# Nanobody design review: malonate decarboxylase acyl carrier protein

Target, malonate decarboxylase acyl carrier protein: MSTSHPTGLEILEFTFPGSRPAGAIAPVLVGVVGSGNLEVLLEAAAGSDCSVRIETSARGFGPIWEAVLRDFHERHPLAGVRVSINDMGATPAVVSLRLDQAAAEVAS

Starting nanobody, numbered sequentially along the chain: QLQLVESGGGLVQAGGSLRLSCTASGSVSDMGWFRQGPGKEREFVAYIIIDSGRTYYADSVKGRFTISRDNAKNTLYLQMNSLKSEDTAVYYCAAFSTLDSTEAVWGKGTRVTVSS

Computed backbone of the complex, before any changes:
């Protein structure tokens, strides 16, 4: 009752150099309908990096998240984007799918 | 209520091989292997996303361990080759249910001891 945030929430940050400009894009939100346990927001950002921030309740999964995100970036090496992921129980499989969906909406 | 049962652990000499198995009682979306050595925190070993077939490995096991799955038997495997003393650990299977993905389900573990 002393805090409004779940115990064990973990924030992870990754940065990948991009090679394919995303351009001027509207923000893309991908998630479940209603009160979802996963949201992926992809938006334009300055510079040439793909920066990723994850808020997740799953402890000890950081190395899996890094591997999944690196694999995503190798498939979609977007430059100048910021990805925000709120994971309150989604699996790496679901996150990977949502990332591919978001990248497809910005593909050129 | 998803349940995971590991098997295949044992004592093996350095340089040797073992194959671990983990059988799931229900439908899963992704599975993986974790391990915990004496006095250490549990660490990631290998992971597979079942629908895509994509696999991921910790740097410490790349080239030596191979994760695979027999979908007909609902069984996950970890082929461990070129074993080293630092691979000594209790190995845990973990999976997410396709029906309830809020938390990973863990097996009870299988012990692997690598002697020099």
């Amino acid at each position: 009752m002393s805090t409004s945030h779940p115990t064990g929430l973990e924030i992870l940050e990754f940065t990948f150099p991009g090679s394919r400009p995303a351009g001027a894009i509207a923000p893309v939100l991908v998630g479940v309908v209603g009160s979802g346990n996963l949201e992926v927001l992809l938006e334009a950002a300055a510079g040439s990096d793909c920066s990723v921030r994850i808020e997740t309740s799953a402890r000890g999964f950081g190395p899996i998240w890094e591997a999944v995100l690196r694999d995503f970036h190798e498939r979609h090496p977007l430059a100048g984007v910021r990805v925000s992921i709120n994971d309150m129980g989604a699996t790496p499989a679901v996150v990977s799918l949502r990332l591919d969906q978001a990248a497809a909406e910005v593909a050129s | 209520q998803l349940q995971l049962v590991e098997s295949g652990g044992g004592l093996v000499q350095a340089g040797g091989s073992l194959r671990l198995s983990c059988t799931a009682s229900g439908s899963v979306s992704d599975m993986g292997w974790f391990r915990q050595g004496p006095g250490k925190e549990r660490e990631f070993v290998a992971y597979i996303i079942i629908d895509s077939g994509r696999t991921y490995y910790a740097d410490s096991v790349k080239g030596r361990f191979t994760i695979s799955r027999d979908n007909a038997k609902n069984t996950l495997y970890l082929q461990m080759n070129s074993l080293k003393s630092e691979d000594t650990a209790v190995y845990y299977c973990a999976a997410f249910s396709t029906l309830d993905s809020t938390e990973a389900v863990w097996g009870k573990g299988t012990r692997v001891t690598v002697s020099s």

All structures and mutation effects described here were computed, and none was measured experimentally.

## 1. S29A, D30S and T102N

Binder D30, in CDR1, lay against target A93 and hydrogen-bonded to its backbone, while S29 grazed target T91 and A93, and T102 grazed target G89. The mutant was predicted to be strongly deleterious, so the starting design remained the baseline. No reliable binding mode emerged, perhaps because serine was too short to keep the backbone bond.

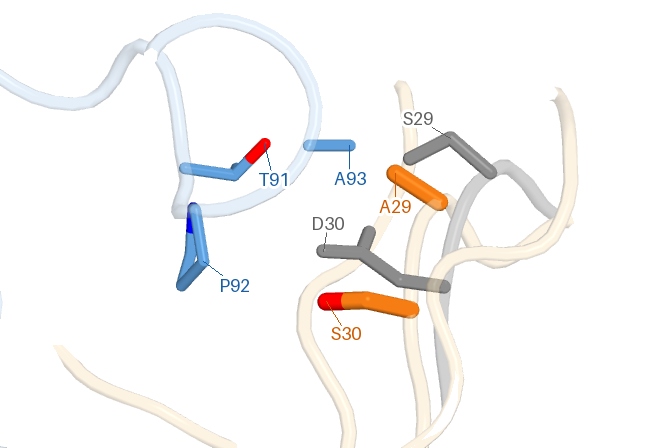
D30S and S29A near target T91, P92 and A93, with old side chains in gray, new ones in orange and target residues in blue. Each close-up shows one of several predicted models, with close polar atoms joined by dashes; only those that persist from model to model count as bonds in the text.

## 2. Y47H and Y56G

Of these tyrosines flanking the binder's CDR2 loop, Y47 contacted target I64 and P92, while Y56 covered target A67, V68 and D71 and hydrogen-bonded to the last. Predicted affinity fell sharply. The nanobody could not be placed with confidence, plausibly because both mutations removed nonpolar surface facing the target's helices.

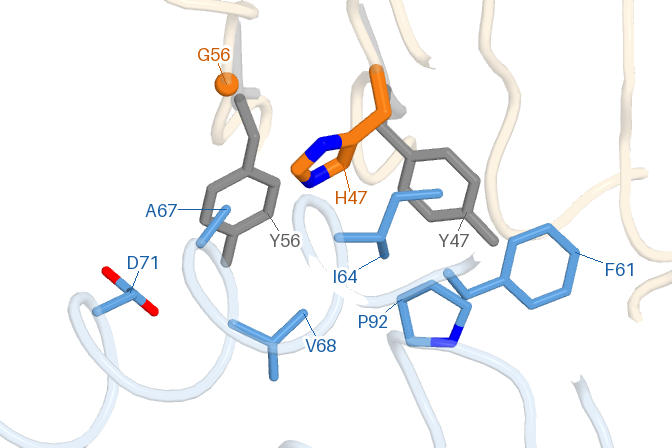
Y47H and Y56G near target I64, A67, V68, D71 and P92.

## 3. I49W and F96Y

Binder I49, in CDR2, touched target A93, and F96, in CDR3, met target F61, T91 and P92. This pair ranked far worse than the baseline. The modelled complex was too uncertain to interpret, though either larger side chain may have crowded the target around P92.

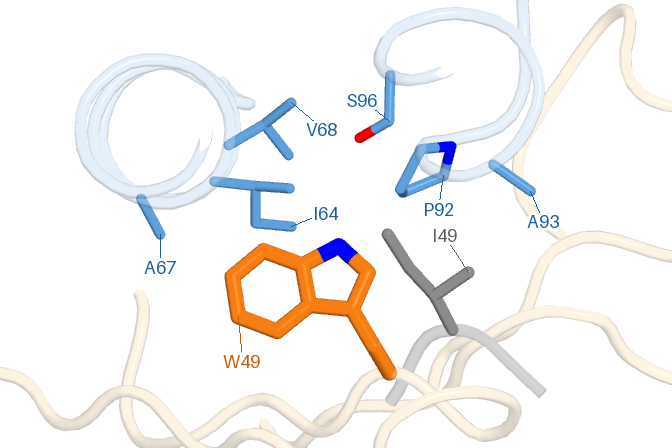
I49W near target V68, P92, A93 and S96.

## 4. I49V and Y56K

These mutations shortened the binder's contact with target A93 and put lysine where Y56 had covered target A67, V68 and D71. The predicted effect was strongly negative, with no dependable set of contacts. Lysine could in principle pair with target D71, but may have been a poor cover for the nonpolar residues beside it.

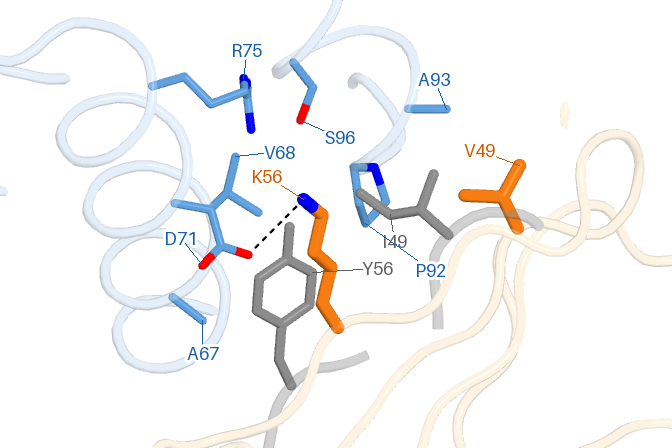
Y56K and I49V near target A67, V68, D71 and A93.

## 5. D30Y and F96Y

Tyrosine replaced both binder D30, which bonded to the backbone of target A93, and F96, which rested against target F61, T91 and P92. The change was expected to hurt badly. No convincing arrangement was found; added bulk at the start of this target helix is one possible cause.

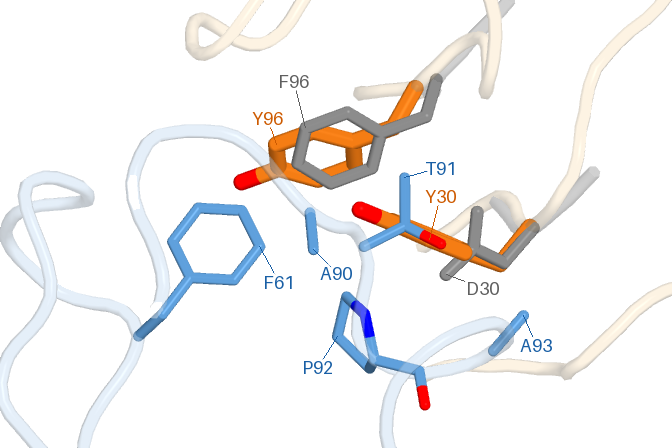
D30Y and F96Y overlaid on the baseline's pose, near target F61, T91, P92 and A93.

## 6. Y47M, F96I and A104V

Binder Y47, F96 and A104 together covered target F61, I64, T91 and P92. Their replacement ranked far worse and left the nanobody's position unresolved. All the new residues were hydrophobic, suggesting that this patch needs a particular shape as well as nonpolar character.

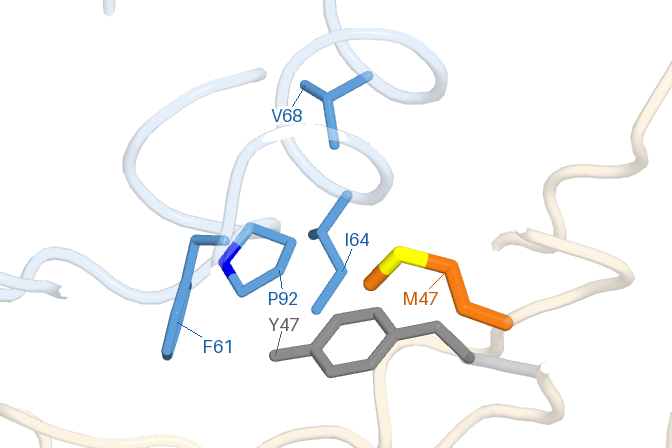
Y47M near target F61, I64, V68 and P92.

## 7. Y47D, Y56V and F96Y

The binder's Y47 had touched target I64 and P92, its Y56 target A67, V68 and D71, and its F96 target F61, T91 and P92. Predicted affinity dropped steeply, and no trustworthy complex resulted. Burying aspartate against nonpolar residues was probably costly, although the other mutations may have contributed.

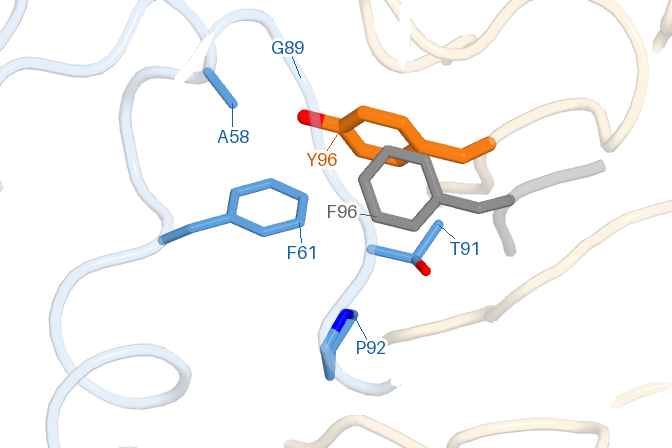
F96Y near target F61, G89, T91 and P92.

## 8. D30I, I49V and R54F

Binder D30 and I49 both contacted target A93, while R54, in CDR2, formed a salt bridge with target D71 and sat close to the like-charged target R75. The combination was predicted to be highly deleterious. Its contacts could not be established, but isoleucine and phenylalanine cannot make the polar bonds they replaced, which may explain the loss.

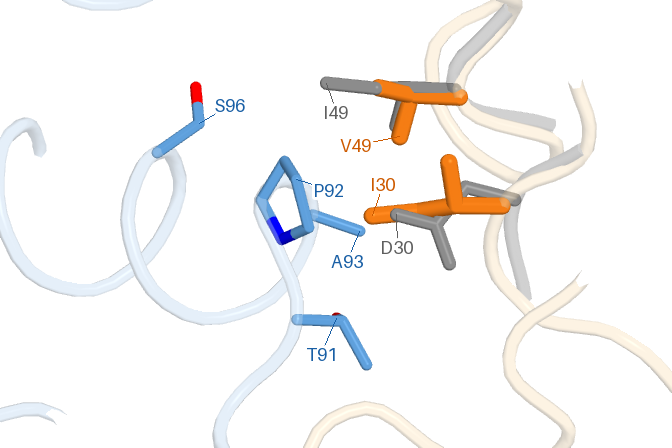
D30I and I49V overlaid on the baseline's pose, near target T91, P92, A93 and S96.

## 9. D30E and D100Y

Binder D30 bonded to the backbone of target A93, whereas D100, in CDR3, had no consistent partner. Predicted affinity rose, and this mutant became the baseline.

E30 kept the backbone bond and added a hydrogen bond to target T91. Y100 lay against target N37 and V94 and hydrogen-bonded to target R98. The longer acid and the new ring may both have helped, but their effects were not separated.

The nanobody also shifted, bringing its F44 onto target A67, its L99 onto target V94 and its D59 near the like-charged target E66. Binder F34 left target I64, and the hydrogen bonds from binder Y56 to target D71 and from binder S101 to target G89 were lost.

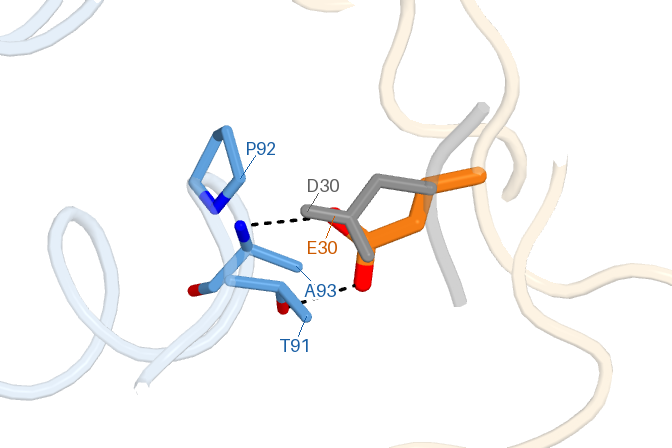
D30E near target T91, P92 and A93.

## 10. Y47I and Y56R

In the new baseline, binder Y47 still met target I64 and P92, and Y56 still covered target A67, V68 and D71. Replacing them had a strongly negative predicted effect. No clear binding mode remained, and any attraction between arginine and target D71 apparently failed to make up for the lost rings.

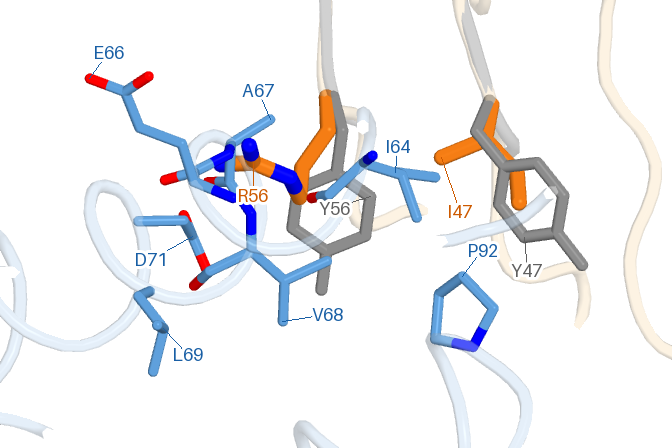
Y56R and Y47I overlaid on the baseline's pose, near target I64, A67, V68, D71 and P92.

## 11. Y47F and F96M

Binder Y47, beside target I64 and P92, lost its hydroxyl, and F96, now resting on target T91, became methionine. The mutant ranked far below the baseline and could not be reliably positioned. Either the hydroxyl or the rigid ring at 96 may matter more than the contacts suggested.

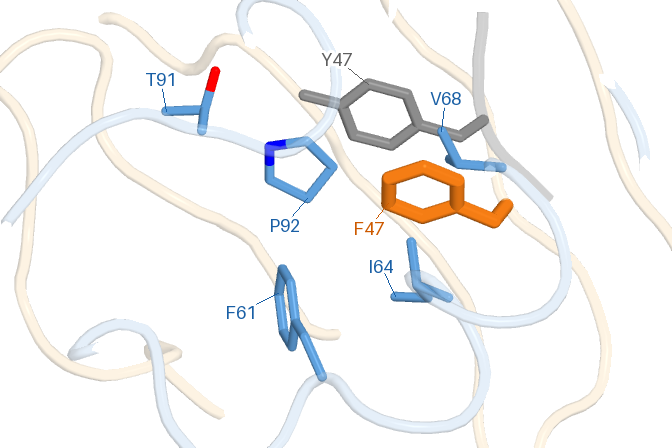
Y47F near target F61, I64, V68 and P92.

## 12. E30L and F96T

Binder E30 hydrogen-bonded to target T91 and the A93 backbone, and F96 also leaned on target T91. These mutations were expected to hurt severely. The resulting geometry was uncertain, but leucine's side chain cannot accept hydrogen bonds, and threonine probably filled less space than the ring.

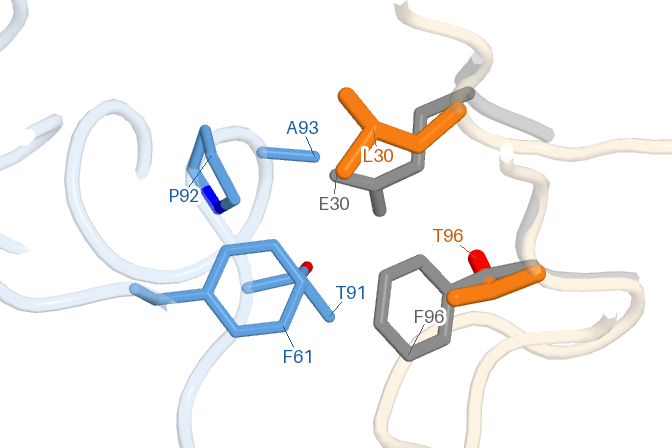
E30L and F96T overlaid on the baseline's pose, near target F61, T91, P92 and A93.

## 13. L99N and S101R

In the binder's CDR3, L99 contacted target V94, while S101 only brushed target G89 and T91. Predicted affinity fell, and the baseline was kept. N99 found no steady partner, and R101 merely skimmed target T91 and V94. Binder Y100 also lost its packing against target N37 and V94, while binder D59 moved away from target E66. Leucine may therefore have helped hold the loop against the target, though arginine could also have displaced it.

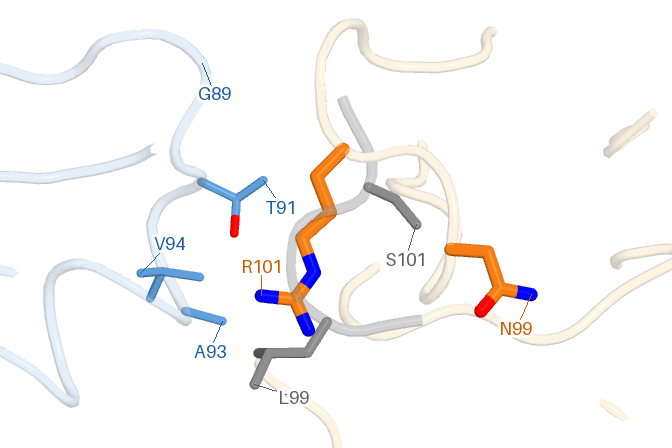
S101R and L99N near target G89, T91, A93 and V94.

## 14. E30S, M31E and Y100D

Binder E30 bonded to target T91 and A93, M31 had no lasting target contact, and Y100 engaged target N37, V94 and R98. The mutant was predicted to be strongly deleterious, with no credible placement. Losing the contacts at 30 and 100 is a likely reason, and a charge at 31 may also have disturbed the nanobody itself.

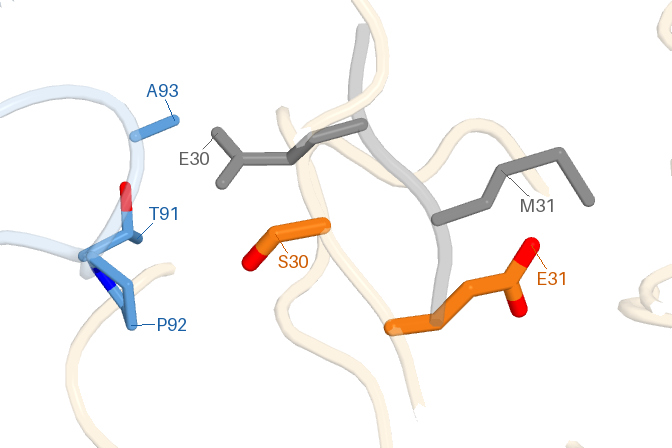
E30S and M31E near target T91, P92 and A93.

## 15. Y56L, S97P and E103N

Binder Y56 lay over target A67, V68 and D71, whereas S97 and E103, in its CDR3, made no steady contact. The predicted effect was positive, and all three mutations entered the baseline.

L56 kept the same partners, so a ring was apparently unnecessary there. P97 and N103 still had no steady partners, but binder I49 gained contact with target P92, and binder L99 with target A93. Proline may have stiffened CDR3, or leucine may have let the nanobody settle closer; no single mutation can take the credit.

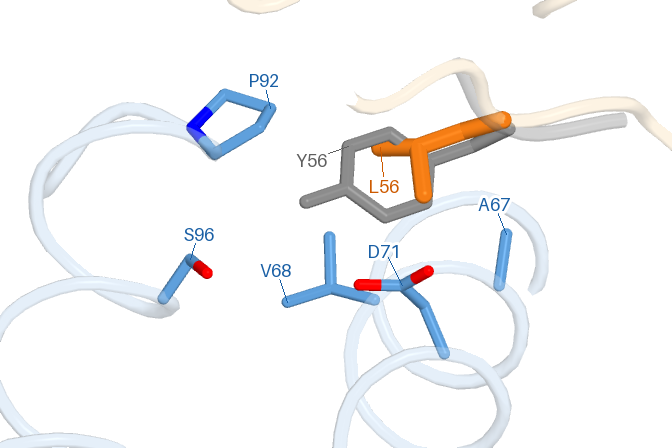
Y56L near target A67, V68 and D71.

## 16. Y47S and R54K

Binder Y47 spanned target I64 and P92, and R54 paired with target D71 beside target R75. Predicted affinity fell far below the new baseline, and no well-defined complex formed. Since lysine kept the positive charge, the lost ring seems the likelier cause, although arginine's geometry may also matter.

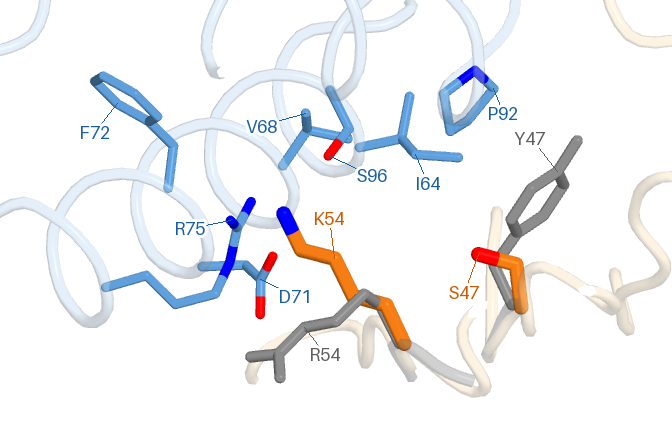
R54K and Y47S overlaid on the baseline's pose, near target I64, D71, R75 and P92.

## 17. Y47H, I49V and R54S

Binder Y47 and I49 together covered target I64, P92 and A93, while R54 supplied the salt bridge to target D71. This mutant ranked far worse. Its placement was unreliable, plausibly because the smaller side chains gave up both packing and charge pairing.

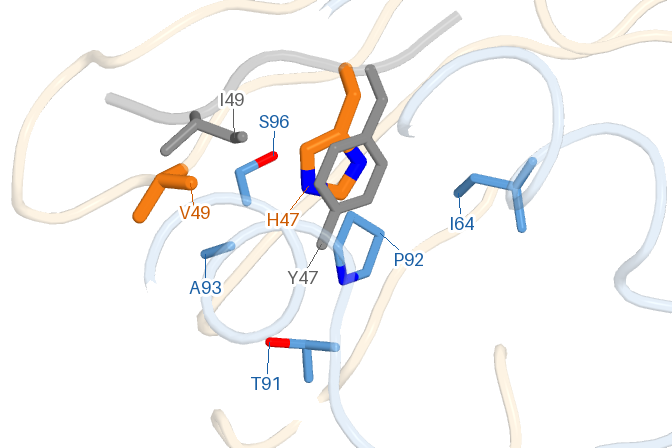
Y47H and I49V near target I64, P92 and A93.

## Final design and what the target favors

Mutant 15 was the best overall, carrying D30E, Y56L, S97P, D100Y and E103N. It ranked far better than the start, and its interface was predicted with moderate confidence.

Final sequence: QLQLVESGGGLVQAGGSLRLSCTASGSVSEMGWFRQGPGKEREFVAYIIIDSGRTLYADSVKGRFTISRDNAKNTLYLQMNSLKSEDTAVYYCAAFPTLYSTNAVWGKGTRVTVSS

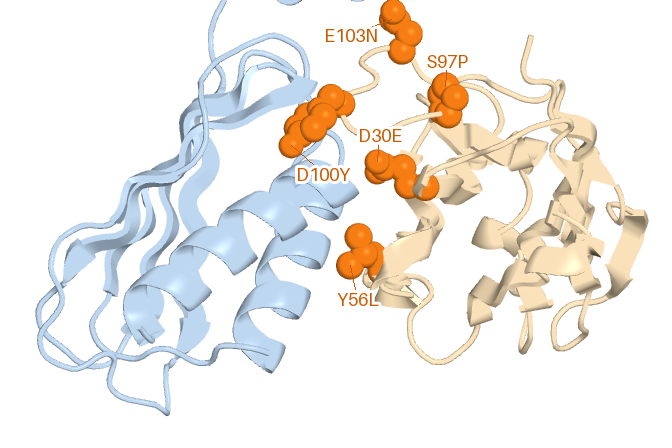
The final complex, with the target in pale blue, the binder in pale orange and side chains changed from the start as orange spheres.

The predictions favor a binder that spans two target helices, one carrying I64 to D71 and the other P92 to R98. Binder Y47 bridges them and is best kept as tyrosine. Every mutant that altered Y47, I49, R54 or F96 ranked far worse, although none of these positions was changed alone.

Along the first helix, the predictions favor nonpolar cover from binder F44 and from leucine or tyrosine at 56, with R54 paired to target D71. Around the second, they favor a hydrogen-bonding acid at binder position 30, close packing from I49, F96 and L99, and a tyrosine at 100 that reaches target V94 and R98. Binder P97 and N103 are worth retaining, though their roles remain unclear.

The predictions argue against shrinking or charging the central nonpolar contacts, adding bulk near target P92 and A93, or removing the acid at binder position 30. Like charges remained close between binder R54, D59 and K62 and target R75, E66 and R70, respectively, and no mutant isolated their cost.